Designing an antibody Fv against a bacterial STAS domain protein

We start with an antibody Fv seated against a mostly helical face of its target, a STAS domain-containing protein from Pseudomonadota.

Target: MAIKITEQSDTLTHISIADEMTIYTVLEQKNELLAQLKPGQQLQLDLSAVPEIDSAGMQLLIHLKKKAKQLDNEFSLTNHSQTVVEVIGLFNLTSFFGDPIVITADRSAS

Starting design: VH: EVKLQESGAELVKPGASVKLSCKASGYILELELSDWVKQRPGQGLEWIGNILDVIGYVNYNEKFKNKATLTVDTSSSTAYMQLSSLTSDDSAVYYCARYDLSGTVRKYFVLEFWGQGTSVTVSS VL: DIVMTQSQKFMSTSVGDRVSITCKASQNINNYLSWYQQKPGKSPKPLIYWASNRNTGVPDRFTGSRSGTDFTLTISNVQSEDLADYFCEQAYQYPYTFGAGTKLELK

Predicted structure:
């Protein structure tokens, strides 16, 4: 299973993604994650175990953020792996997502 | 293969505006960045900015933020750049360009696909 | 803004020679450096991405290398079709910036 629900309450669902987020994985991930977007609640994605993300993975994250706004769900990303930080930086989407990112090195430190 | 077709050459008067277009065809991803680059005759390249197609988010080079306006029509896969208050300094070839976002992430940093360029001449 | 300096504006060469075109970044840009070739009347064409990786369809006589903030495009066994302008570009941070270019000419 690509995702793991690590905490769930009346107001919050916390999910860990321990897989790549790429053209090869995003269809199943989309279906599983959309099922967790509950109106008026909060969804947090822990990205610490995401070893690779491509443009399809970024499309999924953008889609989830937009869909969450439509549902009045507070969608957030946490614990970004270095790879995720680099790709978010490529598209200059830090402000779009609005999440704090702990930076251990600049964009190019891999 | 992605192809970028730019609009035709423009001969315009000082103070006018012009709107350039860049139509993409071929393999089109939902997440696309369209970049615009200026090249004056016999000179190097200047990055104007880019637009992220899916959300319309624009990143401008500060030098151009009061000169260029970037927009996109996602239904037609066409990016636009409007240049305002034209002066002779705006006479140049303008390229649209895109990244190969279907490949490895390391290729996301290189402009793979280029239009043929649009010549804008501002006559005095 | 990050300044990309190509100190040689022109380079003269002969077919079969080995030439090196240099590009220096004003700060650390890691490997976010690309090389482009542009022939007269044509749009730029990417040669090297990620400082040293050849782009698809680029002959293996083109190689890119990095030492700190110094980047080099090397053309071994220069061919007549390699006579063009060569530009580096950083994509480390906005605004993206290009070097001023190096024109490779025949002697």
């Amino acid at each position: 299973m690509a995702i793991k629900i690590t905490e769930q309450s009346d107001t919050l669902t916390h999910i860990s993604i321990a897989d790549e987020m790429t053209i090869y994985t995003v269809l199943e991930q989309k279906n599983e994650l959309l099922a967790q977007l509950k109106p008026g609640q909060q969804l947090q994605l822990d990205l610490s175990a995401v070893p690779e993300i491509d443009s399809a993975g970024m499309q999924l994250l953008i889609h989830l953020k937009k869909k969450a706004k439509q549902l009045d769900n507070e969608f957030s990303l946490t614990n970004h792996s270095q790879t995720v930080v680099e790709v978010i930086g490529l598209f200059n989407l830090t402000s779009f997502f609005g999440d704090p990112i702990v930076i251990t090195a600049d964009r190019s430190a891999s | 293969e992605v192809k970028l077709q730019e609009s035709g050459a423009e001969l315009v008067k000082p103070g006018a505006s012009v709107k350039l277009s860049c139509k993409a065809s071929g393999y089109i991803l939902e997440l696309e960045l369209s970049d615009w680059v200026k090249q004056r005759p016999g000179q190097g390249l200047e990055w104007i900015g880019n637009i992220l197609d899916v959300i319309g988010y624009v990143n401008y080079n500060e030098k151009f933020k009061n000169k260029a306006t970037l927009t996109v029509d996602t239904s037609s896969s066409t990016a636009y750049m409007q240049l305002s208050s034209l002066t002779s300094d705006d006479s140049a070839v303008y390229y649209c360009a895109r990244y190969d976002l279907s490949g490895t992430v390391r290729k996301y940093f290189v402009l793979e696909f280029w239009g043929q360029g649009t010549s804008v001449t501002v006559s005095s | 803004d990050i300044v990309m300096t190509q100190s040689q504006k022109f380079m003269s060469t002969s077919v079969g020679d080995r030439v090196s075109i240099t590009c220096k970044a004003s700060q650390n840009i890691n490997n976010y450096l690309s090389w482009y070739q542009q022939k007269p009347g044509k749009s730029p064409k990417p040669l090297i991405y990620w400082a040293s990786n050849r782009n698809t369809g680029v002959p293996d006589r083109f190689t890119g290398s990095r030492s700190g903030t110094d980047f080099t495009l090397t053309i071994s066994n220069v061919q007549s079709e390699d006579l063009a302008d060569y530009f580096c570009e950083q994509a480390y941070q906005y605004p993206y910036t290009f070097g001023a270019g190096t024109k490779l000419e025949l002697k």

Every structure and binding outcome here comes from computation, not measurement. Numbering runs sequentially along each chain; antibody residues are marked heavy or light, and all others are the target's.

The heavy chain covers a hydrophobic patch around L90 and F91, while its second loop, CDR-H2, reaches I62, K66, L93 and F96. The light chain meets N92 and the target's tail at D106 and R107. This design is our first baseline, the best so far, which each round builds on and is compared with.

Round 1. We try heavy L31E with light A91Y. The leucine rests against S55, Q59 and F91, and the alanine's backbone hydrogen-bonds to R107. By the model, this design is far less likely to bind, so the baseline stays. No reliable pose emerges. A charge beside F91 could be costly, as could the tyrosine's bulk, but we cannot separate them.

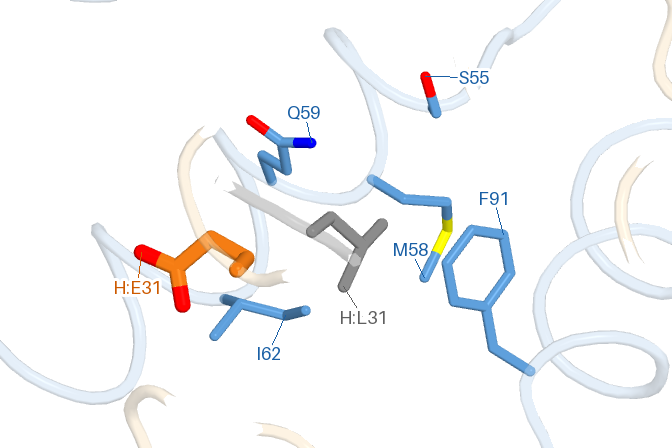
Heavy L31E near S55, Q59 and F91, with the old side chain gray, the new one orange and target residues blue. Only one of the repeated predictions is pictured each time, with dashes for its possible hydrogen bonds; a bond that most other predictions lack is treated as absent in the text.

Round 2. Next come heavy Y108I and light Y92D. Heavy Y108 touches D54, S55, L90 and F91 and hydrogen-bonds to the S55 backbone; light Y92 touches D106 and bonds through its backbone to R107. Predicted binding becomes far less likely, and we keep neither. The model cannot place the antibody with confidence, perhaps because two well-connected rings disappear together.

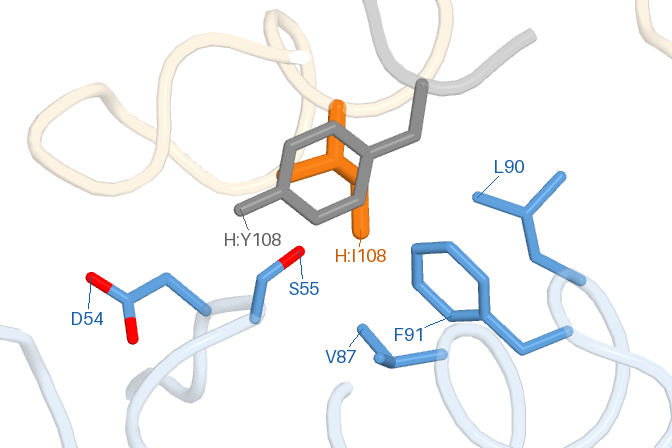
Heavy Y108I beside D54, S55, L90 and F91.

Round 3. Light Y32E alone replaces a tyrosine that lies against R107 and hydrogen-bonds to its backbone. The model finds this variant much less likely to bind, and the tyrosine stays. There is no dependable pose to inspect. Although glutamate might seem a natural partner for arginine, it probably cannot replace the ring's packing, and nearby E86 may repel it.

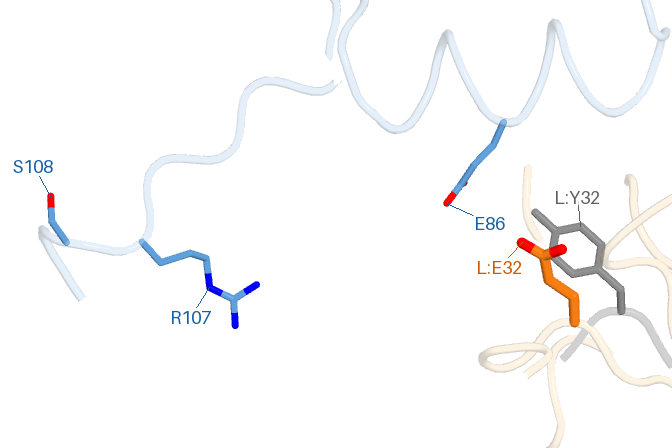
Light Y32E with E86, R107 and S108.

Round 4. Now we pair heavy V54Y with heavy Y99R. The valine touches I62 and bonds through its backbone to K66; heavy Y99 has no consistent target contact. The pair is more likely to bind, by the model, and becomes the baseline. Heavy Y54 spans Q59 and I62, heavy I55 gains I62, and heavy Y57 hydrogen-bonds to S95 and the N92 backbone, while some light-chain contacts with the tail go. Fuller CDR-H2 packing may explain the gain, though heavy R99, still without a steady contact, could help indirectly.

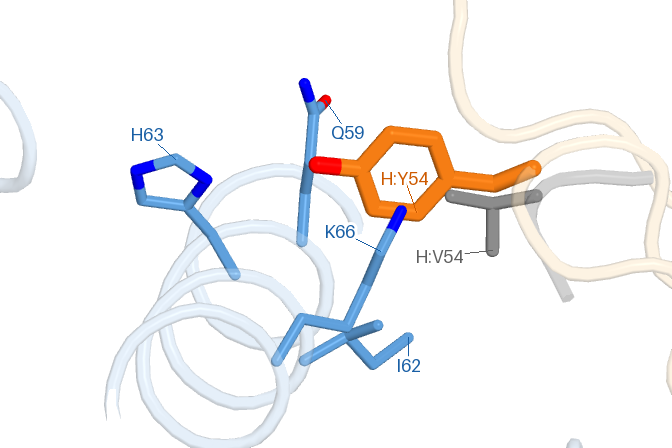
Heavy V54Y among Q59, I62, H63 and K66.

Round 5. The changes are heavy V105A and light Q93S. The valine now rests on D54, and the glutamine makes no lasting contact. Binding is less likely in the prediction, so both are set aside. The alanine only grazes I53 and V87, and the serine finds no partner, which suggests that lost packing is the cost.

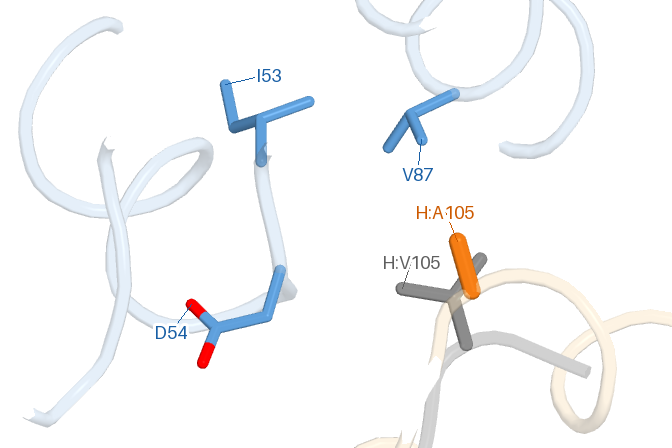
Heavy V105A near I53, D54 and V87.

Round 6. We combine heavy L31Y with light N30F. The leucine sits against S55, Q59 and F91, while the asparagine just brushes S108 and A109. The model rates the result far less likely to bind, and the baseline holds. No convincing pose appears. Heavy position 31 may need a compact hydrophobic residue, although both of its replacements come with a second change.

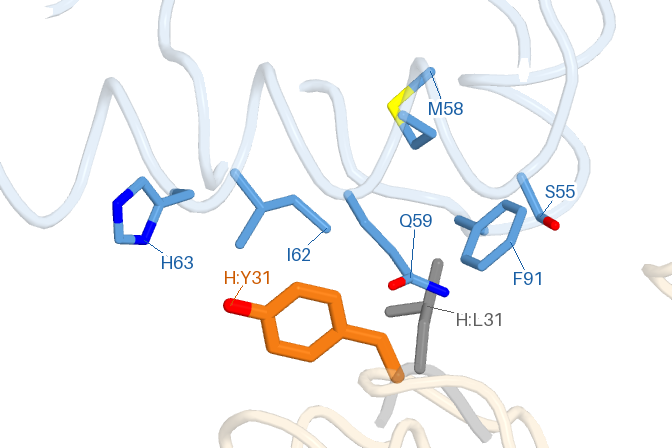
Heavy L31Y with S55, M58, Q59, I62 and F91.

Round 7. Here we make heavy E30P and heavy L52V. The glutamate touches and hydrogen-bonds to Q59; the leucine contacts F91 and L93. Modelled binding becomes more likely, and both go forward. Proline keeps contact with Q59, valine keeps F91, and heavy L31 gains M58 and I62, though some hydrogen bonds are lost. A stiffer loop or a smaller side chain may let the heavy chain settle more snugly.

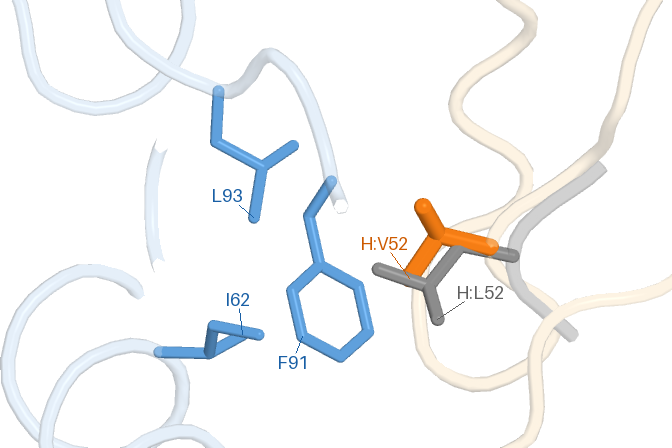
Heavy L52V beside I62, F91 and L93.

Round 8. Consider heavy N50A with heavy Y54R. The asparagine skims L90, while the tyrosine lies across Q59 and I62 and hydrogen-bonds to H63. This design is far less likely to bind, by the model, and we drop it. Alanine makes no stable contact, arginine scarcely reaches K66, and heavy I55 loses K66 and F96. Swapping a ring for a positive charge near K66 plausibly loosens CDR-H2, though the alanine may contribute.

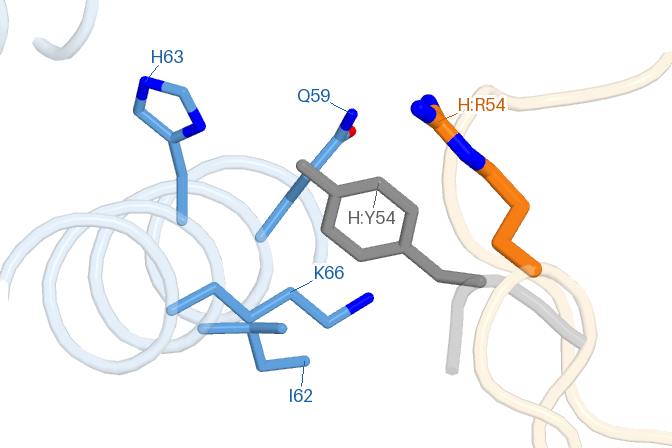
Heavy Y54R with Q59, I62, H63 and K66.

Round 9. We turn to light Y92V and light Y96V. The first tyrosine contacts R107, with a backbone hydrogen bond; the second lightly touches G89 and L90. The model makes binding less likely, leaving the baseline unchanged. Neither valine engages the target steadily, and light Y32 loses its packing against R107. Valine is probably too short at one or both positions.

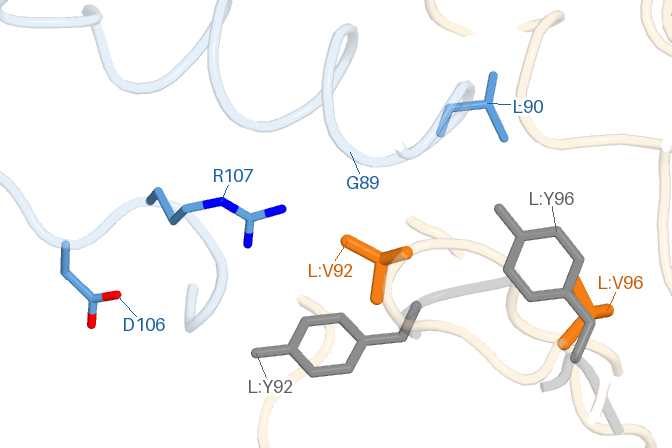
Light Y92V and light Y96V with G89, L90, D106 and R107.

Round 10. Heavy L33W comes with light W50Y. The leucine nestles against L90 and F91, whereas light W50 has no regular partner on the target. The predicted chance of binding falls sharply, and neither is kept. Without a trustworthy pose, we can only suspect that tryptophan crowds the hydrophobic patch.

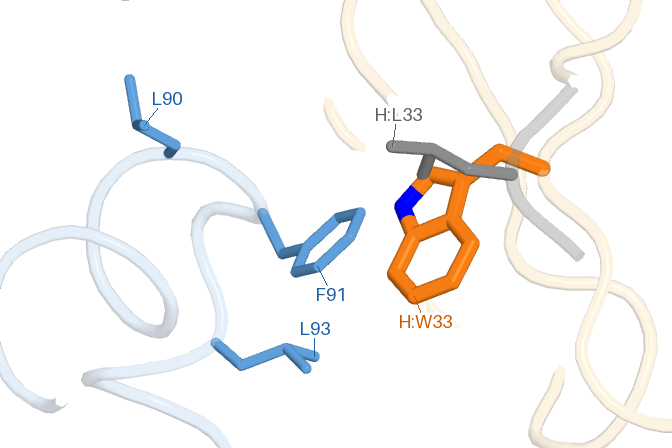
Heavy L33W near L90, F91 and L93.

Round 11. Next are light N30T and light Y94S. In this baseline the asparagine hydrogen-bonds to D106 and touches S108; the tyrosine bonds to the L90 backbone and leans on N92. By the model, binding is less likely, so we retain the old residues. Neither replacement holds a contact, and heavy Y54 loses Q59. Both new side chains have hydroxyls, but apparently lack the reach or geometry for the old bonds.

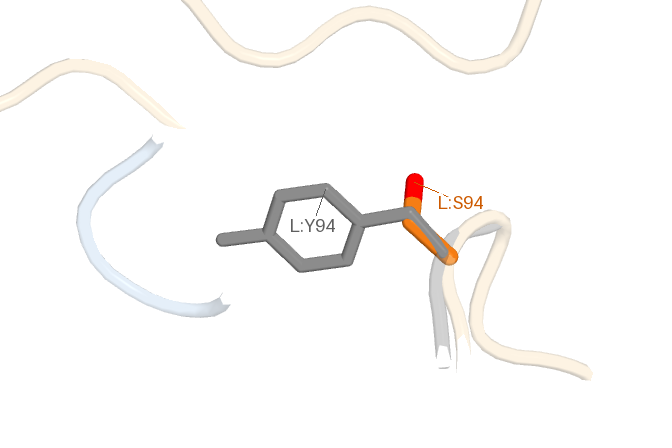
Light Y94S, with the old binder laid onto the new pose and no target residue close enough to draw.

Round 12. We try heavy Y57K and heavy Y108A. Heavy Y57 covers L93 and F96 and hydrogen-bonds to S95; heavy Y108 meets D54, S55 and L90 and bonds to the S55 backbone. The variant comes out far less likely to bind in the model and is discarded. Lysine touches L93 and bonds to the N92 backbone, but alanine hardly reaches L90, and heavy I55 loses K66 and F96. Lost aromatic packing on either side of the patch is a likely cause.

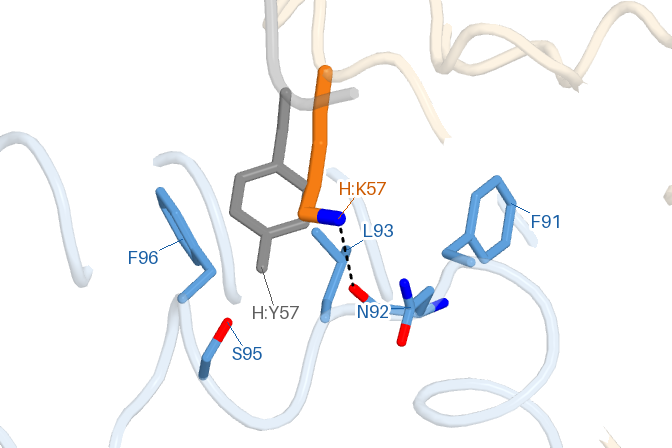
Heavy Y57K beside N92, L93, S95 and F96.

Round 13. Heavy N59S is paired with light Q93S. The asparagine hydrogen-bonds to the F91 backbone and to N92, which it also rests against; the glutamine has no steady contact. The model judges this design more likely to bind, and it becomes the baseline. Heavy S59 keeps the N92 interactions, and light S93 stays unengaged. Heavy R99 gains L90 and heavy V105 shifts from V87 to D54, but those shifts also occur in rejected designs, so the contacts do not explain the gain.

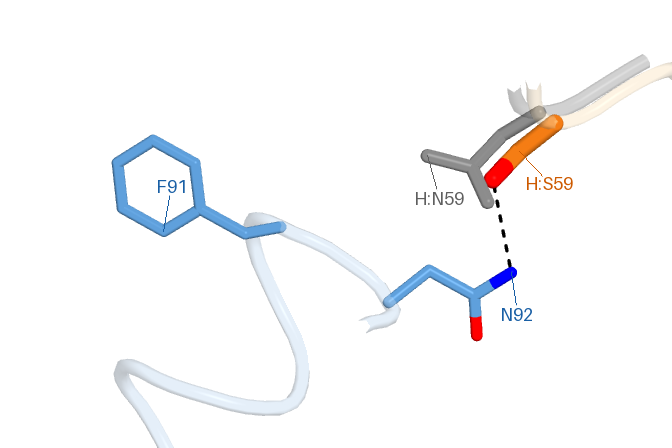
Heavy N59S with F91 and N92.

Round 14. Light Y96F removes the hydroxyl from a ring that only brushes G89 and L90. Binding is more likely, by the model, and we keep the change. The phenylalanine now packs against L90. This single change earns the credit, probably because a nonpolar ring suits the leucine better.

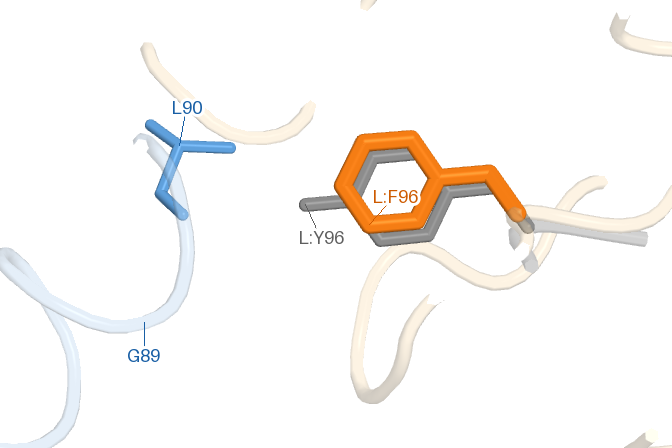
Light Y96F beside G89 and L90.

That gives us the best design overall, with a confidently predicted interface and a far greater modelled likelihood of binding than the start. It carries heavy E30P, heavy L52V, heavy V54Y, heavy N59S, heavy Y99R, light Q93S and light Y96F.

Final design: VH: EVKLQESGAELVKPGASVKLSCKASGYILPLELSDWVKQRPGQGLEWIGNIVDYIGYVSYNEKFKNKATLTVDTSSSTAYMQLSSLTSDDSAVYYCARRDLSGTVRKYFVLEFWGQGTSVTVSS VL: DIVMTQSQKFMSTSVGDRVSITCKASQNINNYLSWYQQKPGKSPKPLIYWASNRNTGVPDRFTGSRSGTDFTLTISNVQSEDLADYFCEQAYSYPFTFGAGTKLELK

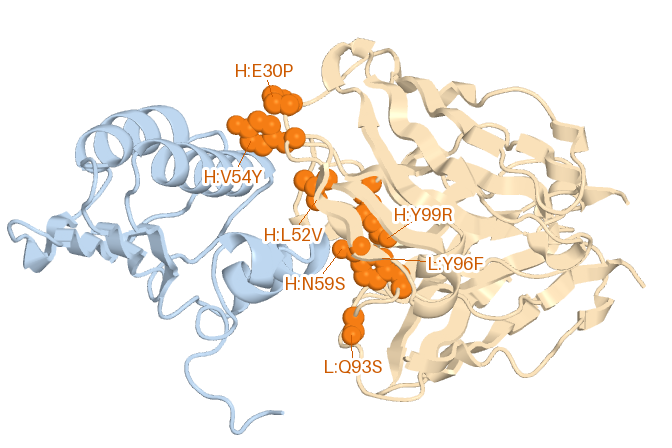
The final complex, with the target pale blue, the binder pale orange and side chains that differ from the start as orange spheres.

So what does this target want? The predictions favor well-fitted hydrophobic cover for L90 and F91: leucines at heavy 31 and 33, valine at heavy 52 and phenylalanine at light 96, alongside heavy L101 and heavy F109, which are never varied. Around that core they favor tyrosines that both pack and hydrogen-bond: heavy Y54 by Q59, I62 and H63, heavy Y57 by N92, L93 and F96, heavy Y108 by S55, light Y94 by L90, and light Y32, which ends up against E86. Proline at heavy 30 and serine at heavy 59 suit the edges. They disfavor charge or extra bulk at heavy 31, extra bulk at heavy 33, and trading interface rings for short or charged side chains. Because most changes come in pairs, the clearest predicted preferences are tyrosine over glutamate at light 32 and phenylalanine over tyrosine at light 96.